Side-chain swaps in a minibinder against a bacterial DUF4326 domain-containing protein

The binder covers a mostly helical surface of its target, a DUF4326 domain-containing protein from bacteria. Alanine, leucine and methionine side chains make much of this surface nonpolar, with acidic residues and stretches of loop among them.

Target sequence, possibly one domain of the protein: MSRAARRQPDRRARSDAHALFHLQAGGAKVLNLRHIPGDTSAAALLQRGIVRVDRTTPWGNPFPISTRFGNRDDVIERYRRDLWRRIRSGELPLDELAAIANMPLACWCHPKPCHAAVLARAARWAAEELEKSCETA

Starting binder, 80 residues: NENERGKRRMTPRERRFLMKAARGLFKQYRSATGTDDVDKFEPVLRNLLRFQRYAEEDIDKVIRAFKEEVRRRRRRRRRQ

Here is the predicted structure of the unmutated complex.
């Protein structure tokens, strides 16, 4: 019942360059596709400033909850490792990842834990890294 | 003007960053919509920049520069 007041764990982020760039926008949010009115296709949502991140898009978690990949926590961890592998290898360019740092992410799982929170954190990191490359003029 | 209160001005560093981020967003836009029409992309980019509270003059400059960049790259690509 009082869990809304406990969400202030992000106060440290206000002091980073990443937090400065994105805090006025309220930061990235995770939305549930079930509750978004109107056309929720990836294209329609992007027109409204929302990024669809379920398995119908490249942002989705390719590891379903299953006996093979495990429970919810297990598949989220698999997603995190795979995402950061793609970032480190250059398979996922920083400009594409940074572009969504300020945009709400829509999936089917919220408010249950899901890969969208992992993606949101990585996108904010990517924006900060890209901004560092812009310091030289 | 009261509508410009709290609007931020864009530094040269921020402009360089936003041009790079716009390229990434346009790639996503093309993938999601199947079109490479930068004029149809403009409202998406404009809304993002307004959400960041930038002054409209600075937003207009970024959008014009980005659209020109896209058109210039297309002319070069046709020669290759």
């Amino acid at each position: 019942m009082s869990r809304a007041a406990r969400r202030q764990p992000d106060r440290r982020a206000r002091s980073d360059a990443h937090a400065l760039f994105h805090l006025q926008a309220g930061g990235a949010k995770v939305l549930n596709l079930r509750h978004i009115p109107g056309d929720t296709s990836a294209a329609a949502l992007l027109q409204r400033g929302i990024v669809r991140v379920d398995r119908t898009t490249p942002w989705g978690n390719p590891f379903p909850i299953s006996t093979r990949f495990g429970n919810r926590d297990d598949v989220i961890e698999r997603y995190r490792r795979d995402l950061w592998r793609r970032i480190r290898s250059g398979e996922l360019p920083l400009d594409e990842l940074a572009a969504i740092a300020n945009m709400p992410l829509a999936c089917w799982c919220h408010p249950k834990p899901c890969h969208a929170a992992v993606l949101a954190r990585a996108a904010r990191w990517a924006a900060e890294e890209l901004e560092k490359s812009c310091e030289t003029a | 003007n009261e509508n410009e209160r709290g609007k931020r001005r864009m530094t040269p560093r921020e402009r360089r960053f936003l041009m790079k981020a716009a390229r990434g967003l346009f790639k996503q836009y093309r993938s999601a919509t199947g079109t490479d029409d930068v004029d149809k992309f403009e409202p998406v980019l404009r809304n993002l920049l307004r959400f960041q509270r930038y002054a409209e003059e600075d937003i207009d400059k970024v959008i014009r520069a980005f659209k020109e960049e896209v058109r210039r790259r297309r002319r070069r690509r046709r020669r290759q």

The binder's first helix runs from target Cys134 and Leu130, past Asp95 and Met103, to Leu46 and Ala43. Its second helix meets target Gln47, Asn102 and Met103. All structures here are computed, so every effect on binding is a prediction rather than a measurement. Each design applies one or two swaps to the working design, meaning the best one so far.

Design 1. Binder lysine 20 goes to proline and glycine 24 to serine. Lys20 lies against target Leu130 and Cys134 and hydrogen-bonds to Ser133, while Gly24 grazes target Asp95, Glu96 and Ala99. The pair is predicted to weaken binding. No reliable pose emerges. Proline probably disturbs the helix as well as removing the lysine's contacts, though the serine may contribute.

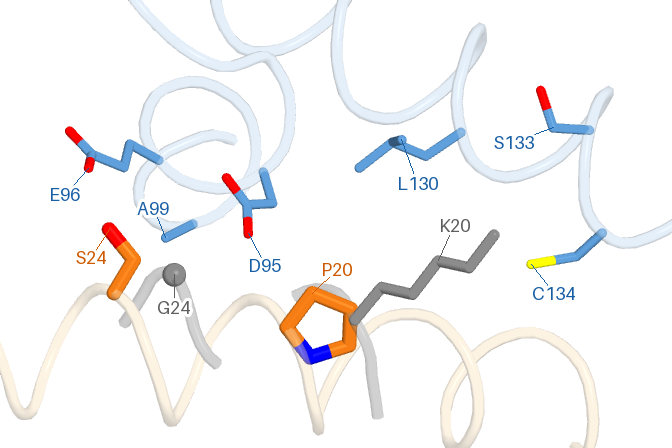
Lysine 20 to proline and glycine 24 to serine, with old side chains gray, new ones orange, and target residues including Asp95, Leu130 and Ser133 blue. Throughout, dashed lines are the polar contacts of just the one model drawn; the text goes by what most predictions agree on, which may be fewer bonds.

Design 2. The single swap is phenylalanine 17 to isoleucine, replacing a binder ring that rests on target Ala127, Leu130 and Glu131. The result is a poorer predicted binder, and its placement is uncertain. Nonpolar character alone seems insufficient here: a shorter, branched side chain may not cover the target helix as the flat ring does.

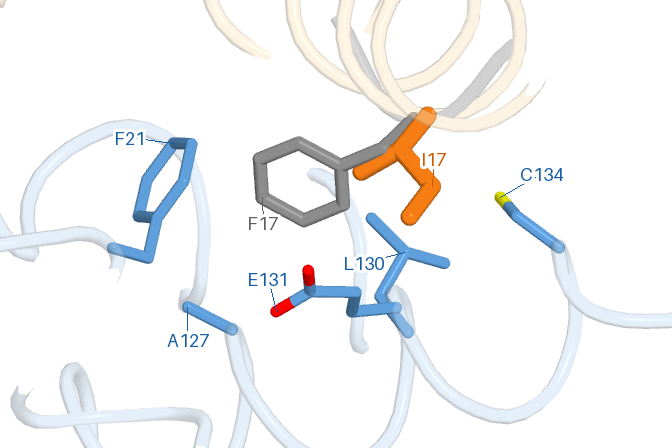
Phenylalanine 17 to isoleucine, overlaid on the earlier pose beside target Ala127, Leu130 and Glu131.

Design 3. Binder threonine 33, which touches target Ala43 from the first helix, changes to leucine. This is predicted to impair binding. The model gives no dependable arrangement to inspect, but the larger leucine may not fit where the two helices meet.

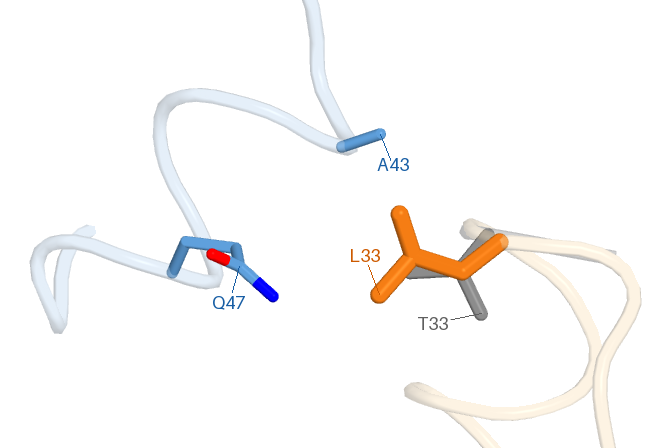
Threonine 33 to leucine, with target Ala43 and Gln47.

Design 4. Two swaps come together, arginine 8 to leucine and phenylalanine 17 to arginine. Binder Arg8 sits in a loop with no lasting target contact, and Phe17 covers target Ala127, Leu130 and Glu131. They are predicted to destabilize the complex greatly, and no clear pose remains. A charge on that largely nonpolar patch is the likelier cause, although neither swap is tested alone.

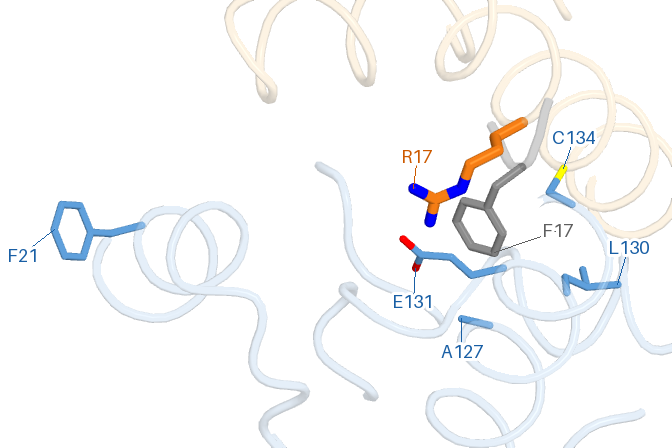
Phenylalanine 17 to arginine, near target Phe21, Ala127 and Leu130.

Design 5. Binder leucine 25 changes to glutamine and arginine 53 to glutamine. Leu25 leans on target Met103 from the first helix, whereas the loop residue Arg53 has no regular partner on the target. Binding is predicted to diminish sharply. The pose is unresolved, but a polar amide is plausibly a poor substitute for leucine beside methionine.

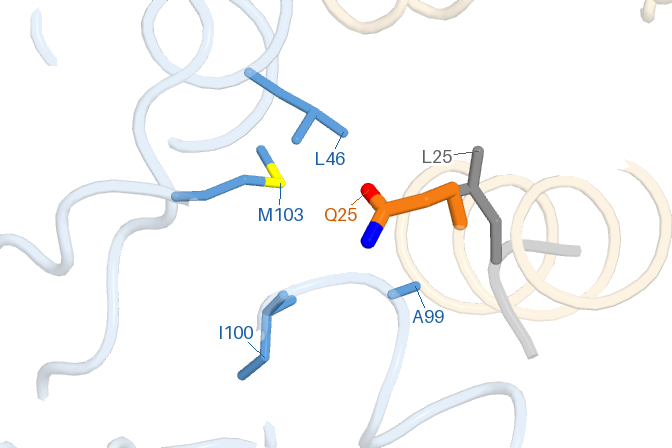
Leucine 25 to glutamine, among target Leu46, Ala99, Ile100 and Met103.

Design 6. Arginine 16 to methionine alters a binder residue that contacts target Cys134 and hydrogen-bonds to its backbone. Predicted binding is about the same, so the swap is not kept. Met16 loses the hydrogen bond but touches target Cys134 and Ala137, and binder Ala32 picks up target Ala42. The added packing may offset the lost bond.

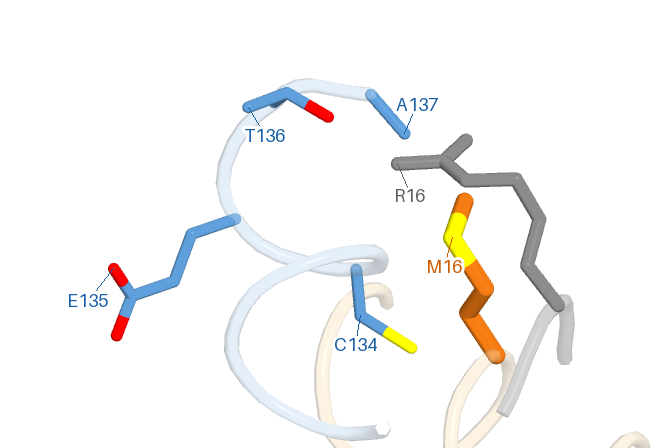
Arginine 16 to methionine, alongside target Cys134 through Ala137.

Design 7. The swaps are leucine 25 to phenylalanine, at the contact with target Met103, and tyrosine 54 to valine, at a binder loop position with no persistent contact. This design is probably a poorer predicted binder. With no trustworthy pose, it is unclear whether the new ring fits awkwardly or the binder misses its loop tyrosine.

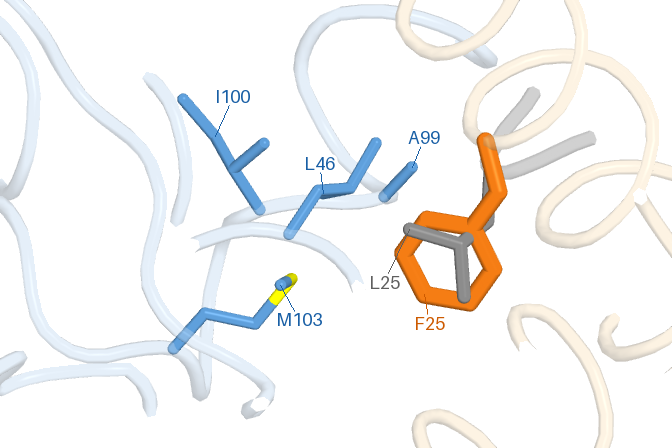
Leucine 25 to phenylalanine, with target Leu46, Ile100 and Met103.

Design 8. In the binder's first helix, arginine 13 goes to tyrosine and glutamine 28 to aspartate. Arg13 rests against target Cys134, and Gln28 lightly brushes target Leu46, Val51, Trp59 and Ile100. The combination is predicted to weaken binding severely and yields no settled pose. A carboxylate would probably be costly to bury among those nonpolar residues, though the tyrosine may also matter.

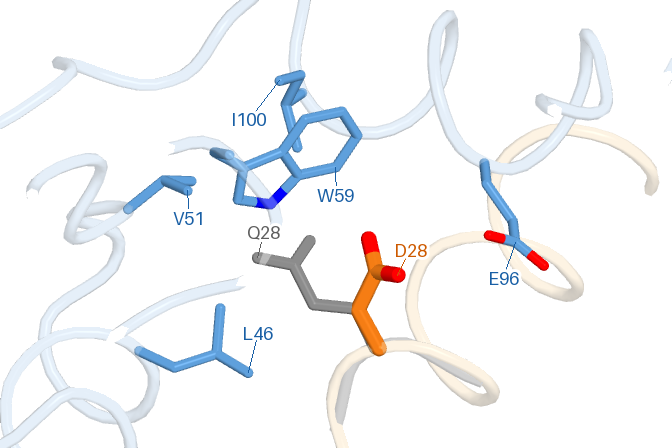
Glutamine 28 to aspartate, superimposed on the earlier pose near target Leu46, Trp59, Glu96 and Ile100.

Design 9. Glutamate 2 to proline is paired with phenylalanine 17 to tryptophan. Binder Glu2, in a loop, makes no sustained contact, while Phe17 sits on target Ala127, Leu130 and Glu131. These swaps are predicted to impair binding, and the binder cannot be placed reliably. The larger indole may suit the patch less well, but an effect of the proline is not excluded.

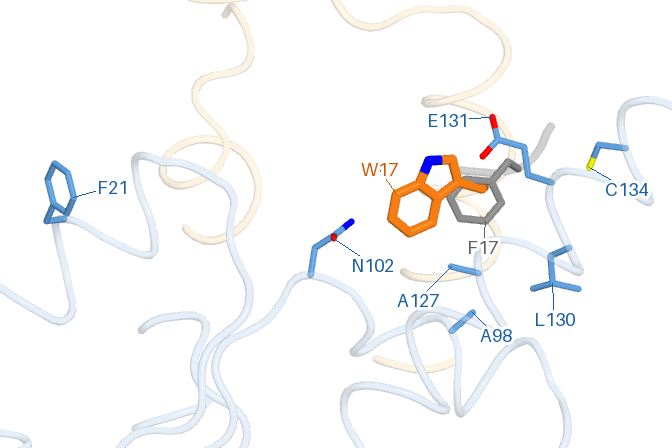
Phenylalanine 17 to tryptophan, beside target Ala127, Leu130, Glu131 and Cys134.

Design 10. Binder leucine 25 changes to arginine and phenylalanine 51 to asparagine. Leu25 contacts target Met103, and Phe51, in the second helix, contacts target Ala25. The outcome is a much poorer predicted binder with no well-defined pose. Each helix trades a nonpolar side chain for a charged or polar one, which could undermine the interface or the binder's own fold.

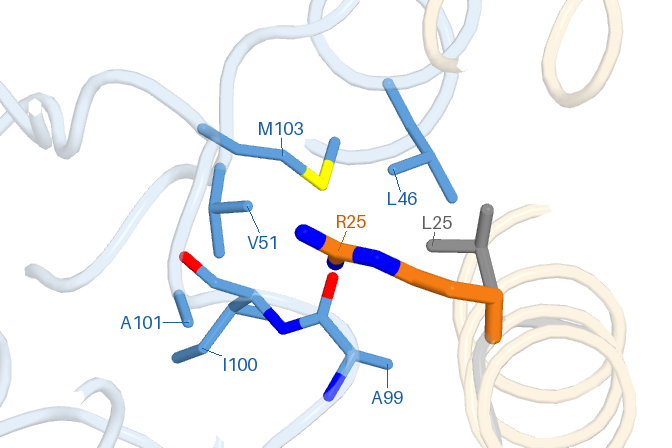
Leucine 25 to arginine, laid over the earlier pose with target Leu46, Ile100 and Met103.

Design 11. Alanine 21 to glutamate changes a first-helix binder residue that only skims target Asp95, Ala99 and Leu130. This one swap is predicted to destabilize the complex greatly. No dependable pose results. Glutamate probably lacks room and brings its charge close to target Asp95, suggesting that a light contact need not mean spare space.

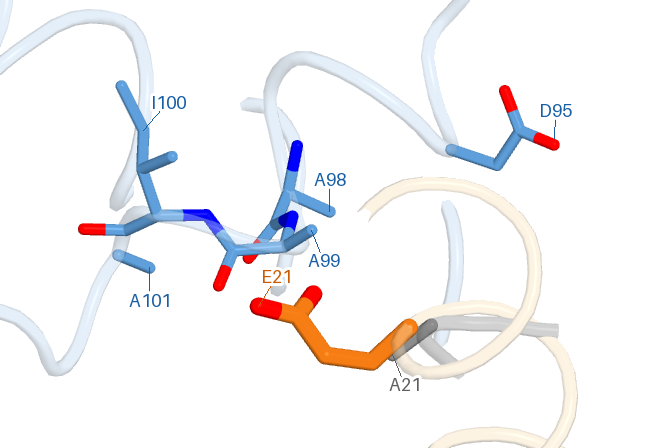
Alanine 21 to glutamate, placed on the earlier pose beside target Asp95, Ala98 and Ala99.

Design 12. In the binder's second helix, phenylalanine 51 goes to tyrosine and glutamine 52 to serine. The old residues touch target Ala25 and Asn102, respectively. Predicted binding is essentially unchanged, and the starting sequence remains the working design. The pose shifts: Tyr51 grazes target Ala17, while Ser52 meets target Ala19 and Leu20 and hydrogen-bonds to the latter's backbone. Binder Ala32 also reaches target Ala42. One set of contacts seems to replace another of similar worth.

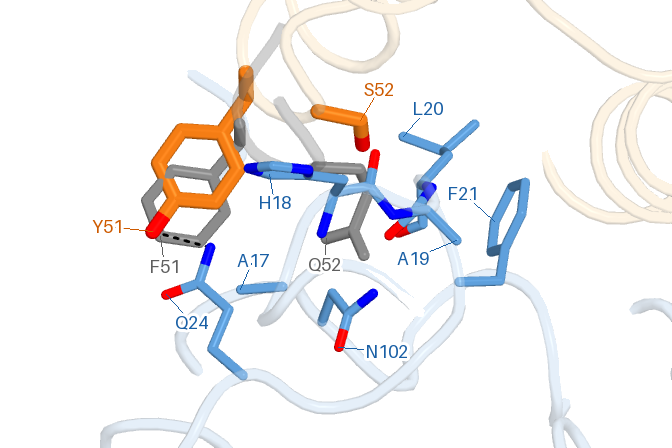
Phenylalanine 51 to tyrosine and glutamine 52 to serine, with target Ala17, Ala19, Leu20 and Asn102.

Design 13. Leucine 48 to phenylalanine comes with phenylalanine 51 to leucine, both in the binder's second helix. Leu48 lies on target Met103 and Phe51 on target Ala25. The exchange is predicted to strengthen binding greatly and becomes the working design. Phe48 keeps the contact with target Met103, and Leu51 just reaches target Gly49. Binder Arg8 and Ala32 gain contacts with target His22 and Ala42, respectively. Aromatic rings often pack well against methionine, a possible explanation, but the two swaps cannot be credited separately.

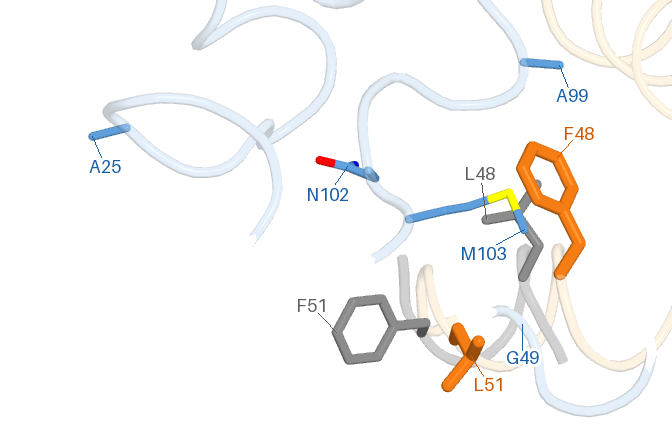
Leucine 48 to phenylalanine and phenylalanine 51 to leucine, near target Ala25, Gly49 and Met103.

Design 14. Binder lysine 27, which forms a salt bridge from the first helix to target Asp95, changes to arginine. The swap is predicted to improve binding and is carried forward. Arg27 bridges to both Asp95 and Glu96 of the target and rests on Pro93. Binder Ala21 now meets target Ala99, binder Gln28 meets target Glu96, and binder Asn47 hydrogen-bonds to the backbone of target Gln47, while binder Arg8 leaves target His22. The broad guanidinium group probably engages the acidic pair better than lysine's amine.

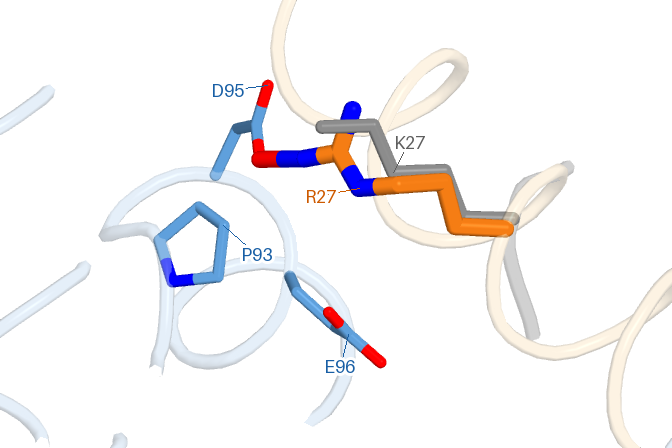
Lysine 27 to arginine, with target Pro93, Asp95 and Glu96.

Design 15. The swaps are arginine 8 to glutamate and arginine 16 to isoleucine. In the working design, binder Arg8 touches target Phe21, and Arg16 has its packing and backbone hydrogen bond with target Cys134. Together they are predicted to diminish binding. Glu8 has no stable contact, and Ile16 retains the packing without the bond. Since methionine at binder position 16 gives up that bond at no evident cost, the loss may come from position 8 or from isoleucine's branched shape.

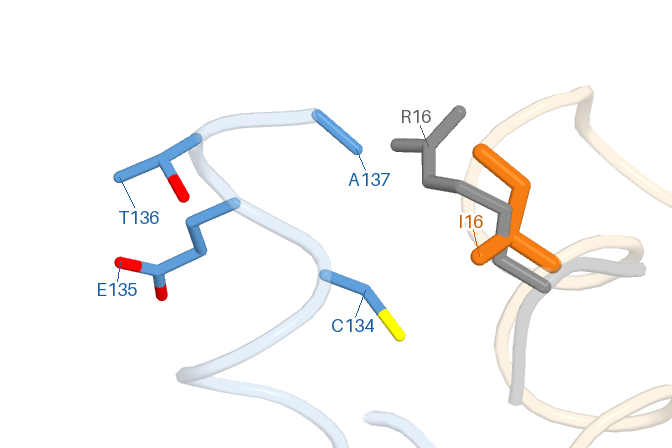
Arginine 16 to isoleucine, next to target Cys134, Glu135 and Ala137.

Design 16. Binder leucine 25 goes to tyrosine and glutamine 28 to methionine. Leu25 contacts target Met103, while Gln28 now lies against target Trp59 and Glu96 and hydrogen-bonds to the Glu96 backbone. Predicted binding holds about level, and neither swap is kept. Tyr25 touches target Met103 and Leu46, bonding to the Leu46 backbone, and Met28 contacts target Leu46, Trp59, Glu96 and Ile100. Binder Phe17 and Tyr29 gain contacts, but binder Ala32, Val44 and Asn47 lose some, so the changes may cancel.

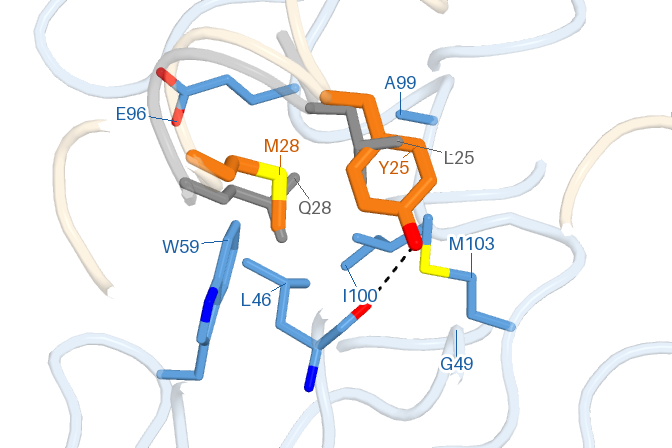
Leucine 25 to tyrosine and glutamine 28 to methionine, among target Leu46, Trp59, Ile100 and Met103.

Design 17. Phenylalanine 17 to tryptophan is combined with glutamine 52 to asparagine. Binder Phe17 here contacts target Phe21, His22, Ala127, Leu130 and Glu131, and Gln52 only brushes target His22. This is a poorer predicted binder. Trp17 loses target His22 but adds Cys134 and a hydrogen bond to the Ala127 backbone. Asn52 skims target Leu20 and Asn102, and binder Gln28 loses target Trp59. The contacts do not clearly explain the result, though the bulkier ring may nudge the helix.

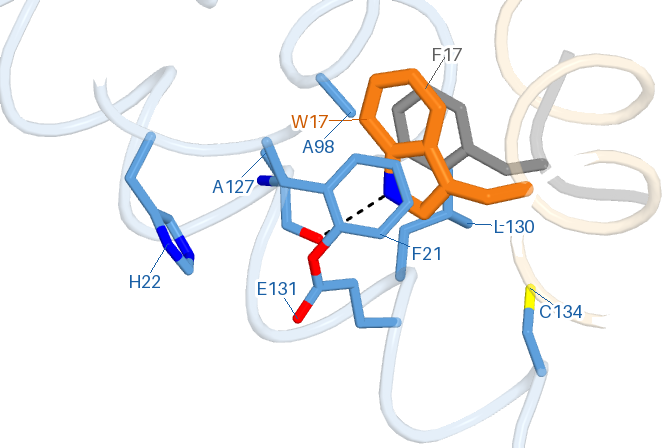
Phenylalanine 17 to tryptophan, with target Phe21, His22, Ala127 and Leu130.

Design 18. Binder glutamine 28 changes to isoleucine and lysine 40 to leucine. Gln28 touches target Trp59 and Glu96 and bonds to the latter's backbone, while Lys40, in the second helix, has no consistent contact. The pair is predicted to boost binding, and both swaps are kept. Ile28 gives up the hydrogen bond and nestles against target Leu46, Trp59 and Glu96, and Leu40 grazes target Gln47. Binder Ala21, Ala32 and Val44 lose contacts. A better match to the nonpolar surface around target Trp59 is plausible, although Leu40 may contribute.

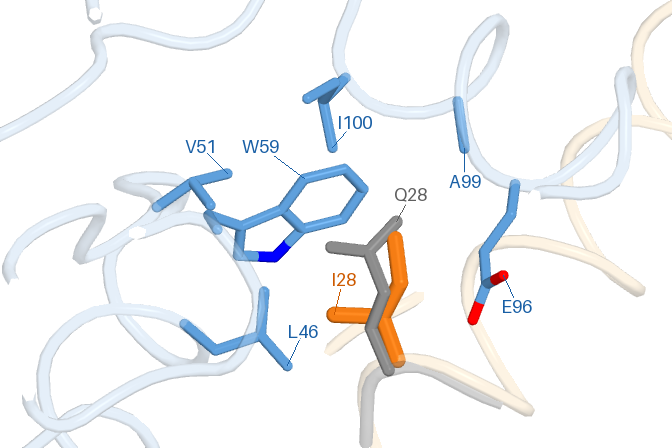
Glutamine 28 to isoleucine, beside target Leu46, Trp59, Glu96 and Ile100.

Design 18 is the best overall and a far better predicted binder than the start. It carries lysine 27 to arginine, glutamine 28 to isoleucine, lysine 40 to leucine, leucine 48 to phenylalanine and phenylalanine 51 to leucine. Its modelled interface is well defined. In this final model, binder Arg27 retains only the salt bridge to target Asp95, so its reach to Glu96 is less certain.

Final sequence: NENERGKRRMTPRERRFLMKAARGLFRIYRSATGTDDVDLFEPVLRNFLRLQRYAEEDIDKVIRAFKEEVRRRRRRRRRQ

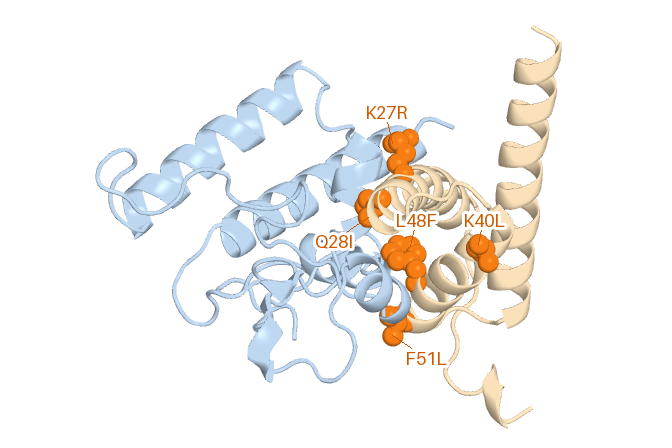
The whole final complex, with the target pale blue, the binder pale orange and side chains that differ from the start as orange spheres.

For this target, the predictions favor a largely nonpolar helical face flanked by long basic side chains. At one end, binder Phe17 covers target Ala127, Leu130 and Glu131, and every design replacing it is a poorer predicted binder. Binder Arg13, Arg16 and Lys20 gather around target Cys134, with methionine tolerated at position 16.

In the middle, the predictions favor a small alanine at binder position 21, arginine at 27 facing target Asp95, and binder Leu25 and Phe48 against target Met103. Farther along, binder Ile28 meets target Leu46 and Trp59, while binder Tyr29, Ala32, Thr33, Val44 and Asn47 hold the target helix from Ala42 to Gln47. The support for Phe48 comes jointly with Leu51, and that for Ile28 with Leu40.

The clearest binder swaps to avoid, each predicted to weaken binding alone, introduce glutamate at 21, isoleucine at 17 or leucine at 33. Paired swaps also argue against arginine or tryptophan at 17, proline at 20, glutamine or arginine at 25, and aspartate at 28.